The starting design was a nanobody that lay with its long CDR3 loop across Lgg-1, an autophagy protein of the Atg8 family.

The target: MKWVYKEENNFEKRKAEGDKIRRKYPDRIPVIVEKAPKSRLRDLDKKKYLVPSDLTVGQFYFLIRKRIHLRPEDALFFFVNNVIPQTMTTMGQLYQDHHEEDLFLYIAYSDESVYGA

The starting nanobody: EVQLVESGGGLVQPGGSLTLSCAASGFTFSLKTMAWYRQAPGKKRELVAGITSSGRTVYMDSVKGRFTISRDNAKNSVYLQMNSLRAEDTAVYYCATYLWPRDSLVSWDGVKDLWGQGTLVTVSS

This is the structural model for those sequences.
């Protein structure tokens, strides 16, 4: 996967930011959220987010739909390590299983059910 | 109006102890992560300790085993017990919290940090 955040920030900078954010906000999950490269969806105005550990993927869908102004009929899919996470999975569980060495969880969003196609 | 008021600072000899207190008002204290920061002259403000609403704690490495953060939700207060004090612990200590927006999706660039006015701790012979 190709991430603007990683292109703009080397690993040492990302790890330093991750360490700081995890210490400062220990009750929240730090997530990098970016649009998949070929998606026609609106870009988010920010890519760096804190979410509650008990927030489900289903609840996260709702927050992203609201933030990018999707209509009810518009499709939205999330990808973590190129796999669509289950709706009932929590951000805390995704973080435990999929956070990177820089301490961030990376989530891509798309209007298509296949990442990078 | 949100207020955080620190107290308990003072002059203490190396190896001594102090307890800092922070009285909070203007928000639902029991739901918020609370923290202590410190700033020594000419240094950046640094996180000393934090405590979540569930009581989980974090500490900077140099204070682990010497400092204990605690909270009393009935008194809307957070405390920092400082033992085995050293000269390098000399700083202004700040009580802090942050307020999350009502939705659960927050950019950490947009998180509003709230600080008290600080209490001075001087560790000197």
């Amino acid at each position: 996967m190709k991430w603007v955040y990683k292109e703009e920030n080397n690993f040492e900078k990302r790890k330093a930011e991750g360490d700081k954010i995890r210490r400062k906000y220990p009750d929240r999950i730090p997530v990098i959220v970016e649009k998949a490269p070929k998606s026609r969806l609106r870009d988010l105005d920010k890519k760096k987010y804190l979410v509650p550990s008990d927030l489900t993927v289903g609840q996260f869908y709702f927050l992203i739909r609201k933030r990018i102004h999707l209509r009810p009929e518009d499709a939205l899919f999330f990808f973590v390590n190129n796999v669509i996470p289950q709706t009932m999975t929590t951000m805390g569980q995704l973080y435990q299983d999929h956070h990177e060495e820089d301490l961030f969880l990376y989530i891509a969003y798309s209007d298509e059910s296949v990442y990078g196609a | 109006e949100v207020q955080l008021v620190e107290s308990g600072g003072g002059l203490v000899q190396p190896g001594g102890s102090l307890t800092l207190s922070c009285a909070a008002s203007g928000f639902t204290f029991s739901l918020k992560t609370m923290a202590w920061y410190r700033q020594a002259p000419g240094k950046k403000r640094e996180l000393v300790a934090g405590i979540t609403s569930s009581g989980r704690t974090v500490y900077m490495d140099s204070v682990k085993g010497r400092f204990t953060i605690s909270r009393d939700n009935a008194k809307n207060s957070v405390y920092l017990q400082m033992n085995s004090l050293r000269a390098e612990d000399t700083a202004v200590y700040y009580c802090a919290t942050y307020l999350w927006p009502r939705d659960s999706l927050v950019s950490w660039d947009g998180v509003k940090d709230l600080w008290g006015q600080g209490t001075l701790v001087t560790v000197s012979s």

Every structure and binding outcome here was computed, not measured. Residues are numbered sequentially along each chain, without an antibody numbering scheme.

In CDR3, Val106 paired its backbone with Leu50 on a target strand, while Leu105 and Trp108 rested against largely hydrophobic surfaces on either side. CDR1 and CDR2 met the target loop containing Pro26 and Asp27, and the framework touched Arg23 on a target helix. This design was the current lead at the outset.

The first step combined two CDR3 replacements, Tyr98→Arg and Asp109→Glu. The tyrosine had touched the target's Tyr25 and hydrogen-bonded to its Asp27, and the aspartate had formed a salt bridge with its Lys48. Predicted binding was greatly reduced. No reliable pose emerged, and the effects of the two replacements could not be separated.

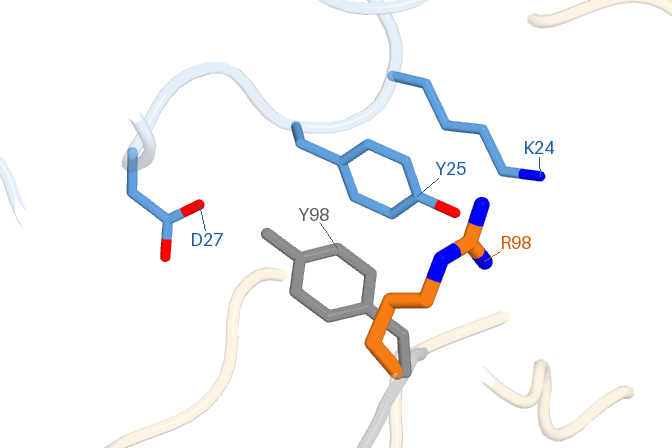
Tyr98→Arg laid onto the earlier pose, with the old side chain gray, the new one orange, and target residues Lys24, Tyr25 and Asp27 blue. In every panel, a dashed line is a polar contact in that particular model; a bond that most other predictions lack is treated as absent in the text.

Next came Trp100→Phe with Trp108→Arg, also in CDR3. Trp100 had contacted the target's Tyr25, Arg28 and Leu50. Trp108 had hydrogen-bonded to the target's Glu17 and nestled among its Ile21, Pro30, Leu50 and Phe104. The pair scored far below the current lead and could not be placed with confidence. Putting a charge into Trp108's greasy surroundings was a plausible cause, though this step did not isolate it.

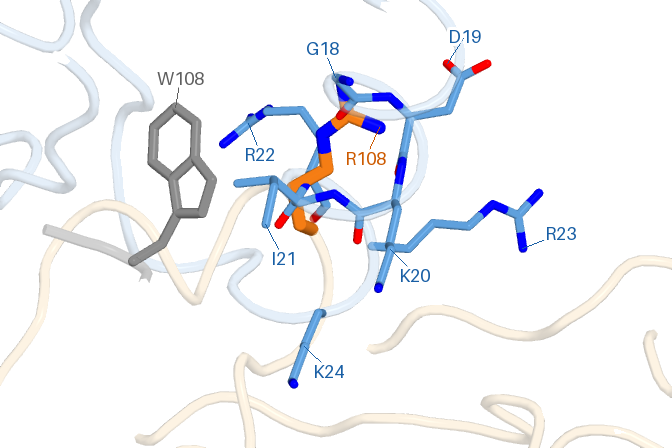
Trp108→Arg laid onto the earlier pose, with target residues Gly18 through Lys24.

Leu105→Phe enlarged a CDR3 side chain that had sat against the target's Tyr49, Phe60, Leu63 and Arg67. It was predicted to destabilize the complex severely. The binding geometry became uncertain, perhaps because a rigid ring could not fit where the branched leucine had.

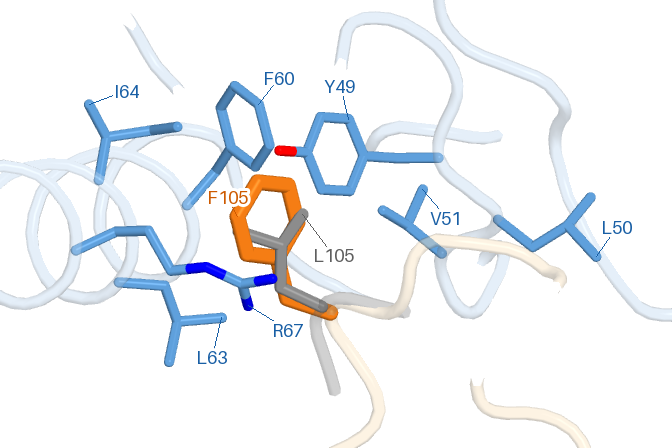
Leu105→Phe among target residues including Tyr49, Phe60, Leu63 and Arg67.

The following step paired Leu105→Phe with Trp108→Gln, altering the contacts both near the target's Phe60 and near its Ile21. This scored far below the current lead, again without a dependable pose. Since Phe105 alone had already done much the same, glutamine's share was unclear.

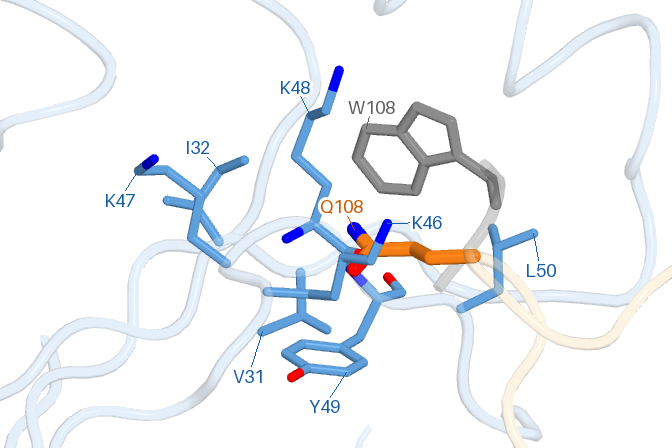
Trp108→Gln laid onto the earlier pose, with target residues including Ile32, Lys48, Tyr49 and Leu50.

Asp113→Phe, near the end of CDR3, replaced a residue that had formed a salt bridge with the target's Lys24. Predicted binding was improved, and the variant became the current lead. The ring lay against the target's Lys24 and Tyr25. Elsewhere, binder Val58 reached target Arg23, and binder Trp108 gained a backbone hydrogen bond with target Lys48. Covering a lysine's hydrocarbon stem and a neighboring aromatic ring may have been worth more than a charge pair competing with water.

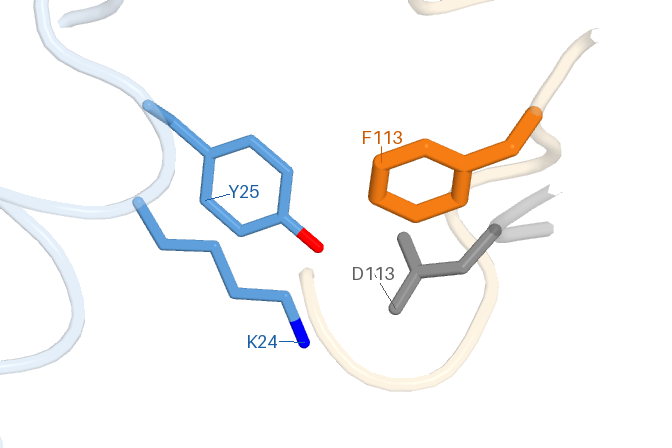
Asp113→Phe beside target residues Lys24 and Tyr25.

With Phe113 carried forward, Ser107→Met lengthened a CDR3 residue that had touched the target's Lys46 and hydrogen-bonded to the backbone of its Lys48. It was expected to hurt badly, and left no trustworthy pose. Methionine lacks serine's hydroxyl and may also have crowded the target strand.

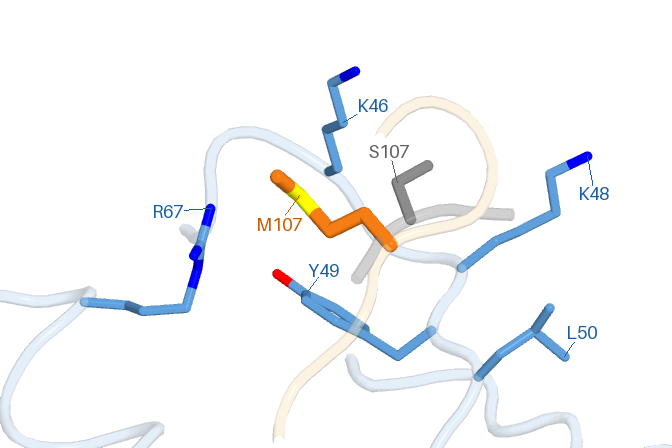
Ser107→Met with target residues Lys46, Lys48, Tyr49, Leu50 and Arg67.

In CDR1, Thr33→Lys changed a residue that had leaned on the target's Pro26 and hydrogen-bonded to its Asp27. Predicted binding fell sharply, and the nanobody's placement was unresolved. Although lysine complements aspartate in charge, it was probably too long for this close contact.

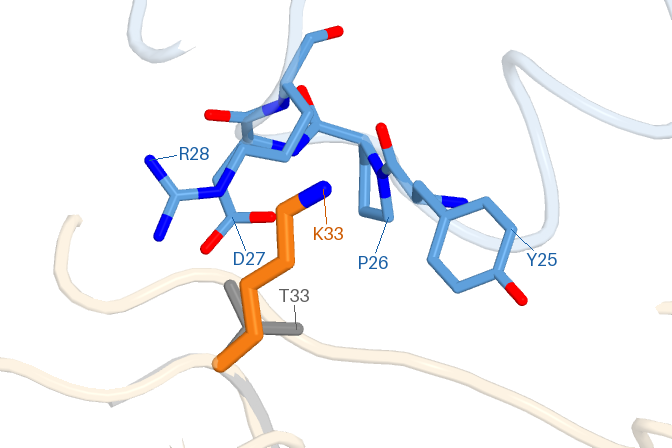
Thr33→Lys laid onto the earlier pose, with target residues Tyr25 through Arg28.

Tyr98→Asp replaced a residue that, in the current lead, touched the target's Tyr25 and hydrogen-bonded to the backbone of its Lys24. The variant scored far below the lead, with no settled arrangement. Losing the ring and bringing an acid near the target's Asp27 could both have contributed.

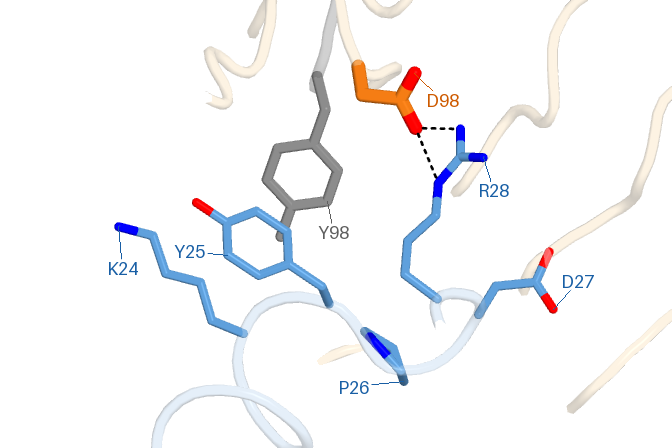
Tyr98→Asp with target residues Lys24 through Arg28.

Asp103→Ser and Val111→Thr came together in CDR3. The aspartate had only grazed the target's Leu63, while the valine had rested on its Tyr25. The combination was predicted to impair binding heavily and yielded no convincing pose. A polar hydroxyl may have suited Tyr25 less than valine's methyl group, but either replacement could have been responsible.

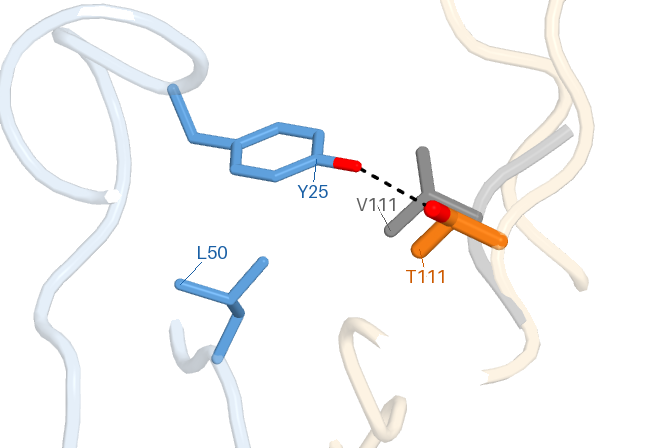
Val111→Thr beside target residues Tyr25 and Leu50.

Trp108→Tyr exchanged one aromatic residue for another in the pocket lined by the target's Ile21, Pro30, Ile32, Leu50 and Phe104. Predicted binding was greatly reduced, and the complex could not be modelled reliably. The smaller ring probably could not both fill the pocket and reproduce tryptophan's hydrogen bond to target Glu17.

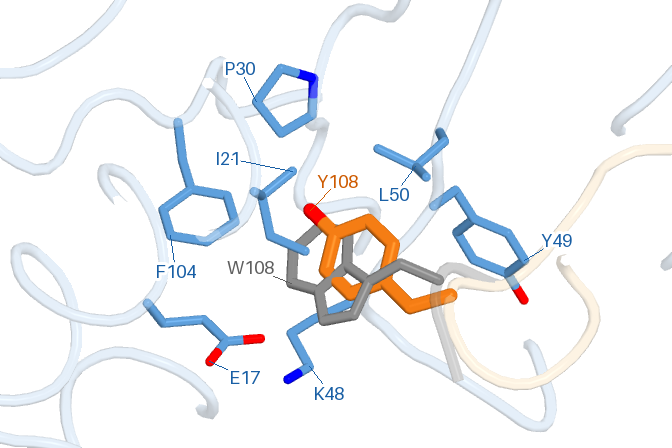
Trp108→Tyr among target residues including Glu17, Ile21, Pro30, Leu50 and Phe104.

Another aromatic exchange, Tyr98→Trp, altered the residue touching the target's Tyr25 and the backbone of its Lys24. It scored far below the current lead, with its pose in doubt. Taken with the other variants here, this suggested that the site favored tyrosine's particular size and hydroxyl.

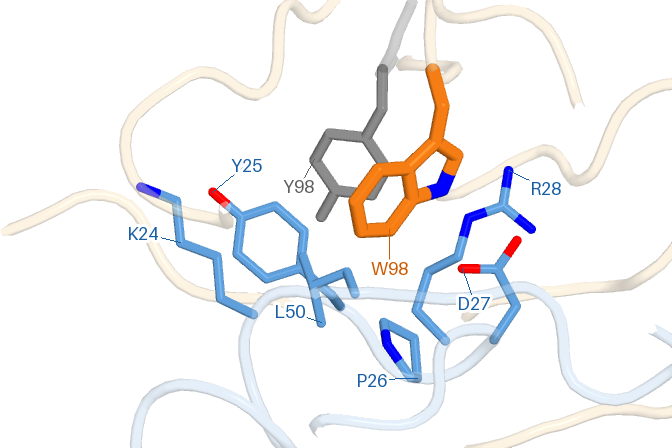
Tyr98→Trp with target residues Lys24 through Arg28 and Leu50.

Ser107→Gly removed the small side chain beside the target's Lys46 and Lys48. It was expected to hurt, though less than methionine had. Glycine merely brushed the target's Lys46, Lys48 and Tyr49, and the hydrogen bond was gone. Both replacements at this position pointed to a role for the hydroxyl.

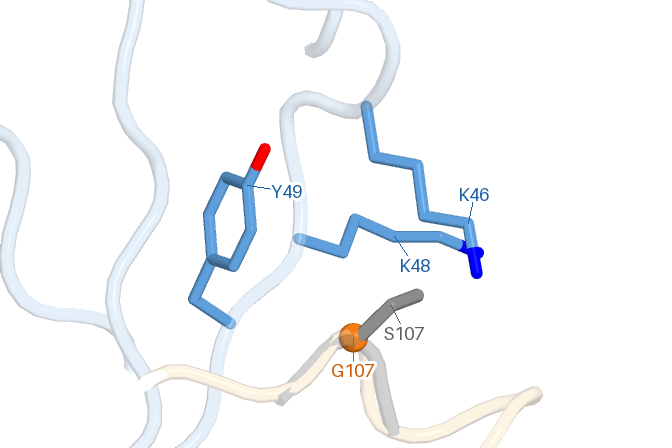
Ser107→Gly beside target residues Lys46, Lys48 and Tyr49.

In CDR2, Val58→Tyr enlarged a residue that had touched the target's Arg23. Predicted binding was reduced. The tyrosine met target Pro26 instead, and binder Thr33 gained packing against target Asp27. However, binder Thr52 lost Pro26, and the framework's Leu47 and Asp61 both lost Arg23, breaking a salt bridge. The bulkier ring may have shifted this face of the nanobody.

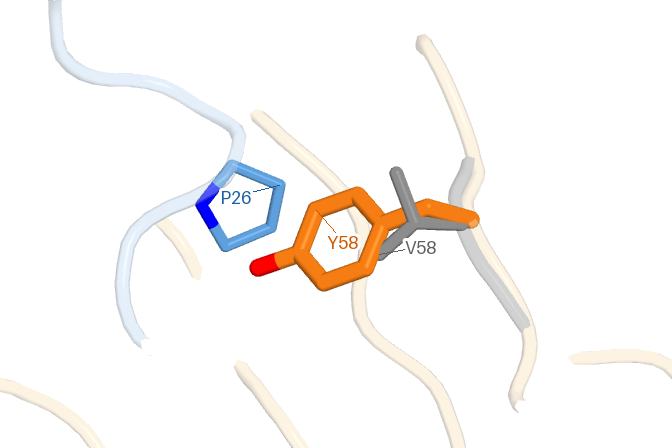
Val58→Tyr beside target Pro26, with the old binder laid onto the new pose.

Trp100→Ile put a smaller, branched side chain where tryptophan had contacted the target's Tyr25, Arg28 and Leu50. It scored far above the current lead and took its place. Isoleucine kept only the Arg28 contact, while binder Tyr98 gained packing against target Asp27. The contacts alone did not explain so large a gain, though less bulk may have let CDR3 settle more comfortably.

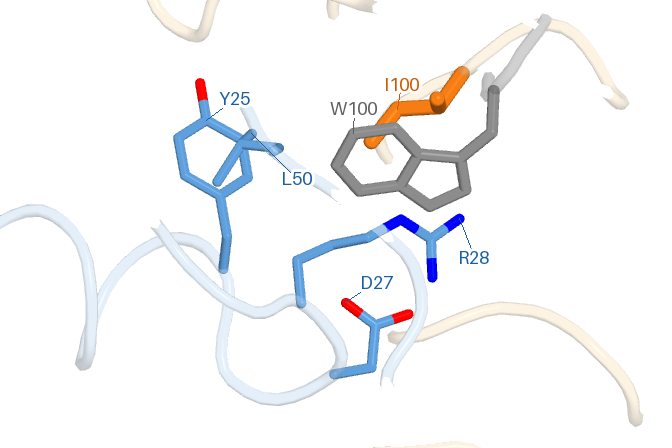
Trp100→Ile with target residues Tyr25, Asp27, Arg28 and Leu50.

With Ile100 and Phe113 in place, Trp108→Asp substituted a short acid for the ring that had filled the hydrophobic pocket and bonded to the target's Glu17. This was predicted to destabilize the complex greatly. The aspartate formed a salt bridge with target Lys24 and a hydrogen bond with target Tyr25, but lay near the like-charged Glu17. Binder Asp109 gained a salt bridge to target Lys46, while binder Asp61 and Ser107 lost contact with target Arg23 and Tyr49, respectively. The new polar contacts apparently could not make up for the vacated pocket.

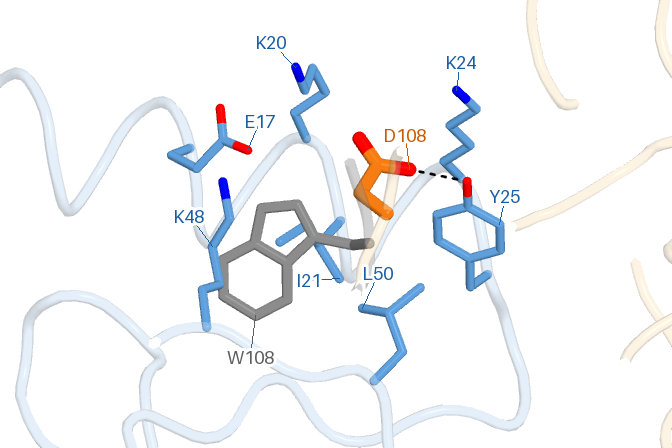
Trp108→Asp with target residues including Glu17, Ile21, Lys24 and Tyr25.

Asp103→Phe and Gly110→Asp were then combined in CDR3. Asp103 had made only glancing contact with the target's Leu63, and Gly110 had no consistent partner. Predicted binding was improved, and both replacements were kept. Phe103 lay against the target's Leu55 and Gln59, Asp110 formed a salt bridge with its Lys46, and binder Arg102 gained one with its Asp54. Added packing and charge pairing could each have helped, but neither replacement was tested alone.

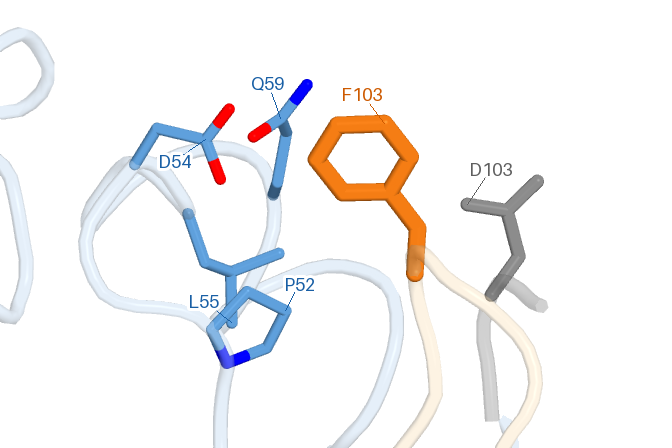
Asp103→Phe with target residues Pro52, Asp54, Leu55 and Gln59.

That variant was the best overall. It carried Trp100→Ile, Asp103→Phe, Gly110→Asp and Asp113→Phe, and scored far above the start with a confidently modelled interface.

Its sequence: EVQLVESGGGLVQPGGSLTLSCAASGFTFSLKTMAWYRQAPGKKRELVAGITSSGRTVYMDSVKGRFTISRDNAKNSVYLQMNSLRAEDTAVYYCATYLIPRFSLVSWDDVKFLWGQGTLVTVSS

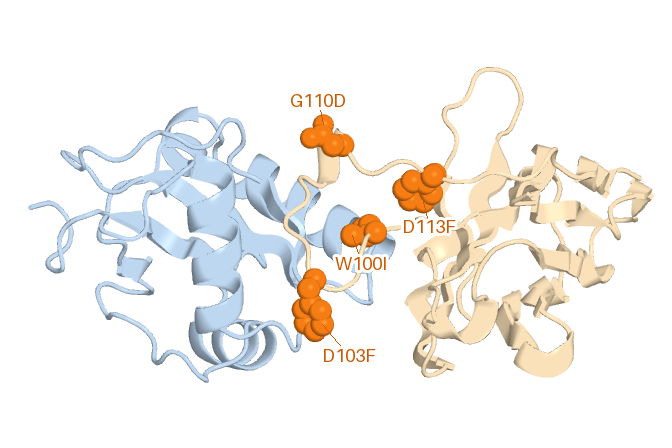
The whole final complex, with the target pale blue, the binder pale orange, and side chains that differ from the start as orange spheres.

Against Lgg-1, the predictions favored a binder that paired its CDR3 backbone with the target's strand and anchored it with Leu105 and Trp108, with Ser107 supplying a small hydrogen-bonding side chain between them. Around the target's Tyr25 to Arg28 loop, they favored the binder's short polar Thr33, the ring and hydroxyl of Tyr98, a compact hydrophobic residue at 100 and a phenylalanine at 113. An aromatic residue at binder position 103 and an acid at 110 were favored as a pair. They disfavored every tested substitute for Trp108, Tyr98 or Ser107, along with the bulkier side chains tried at binder positions 33, 58 and 105.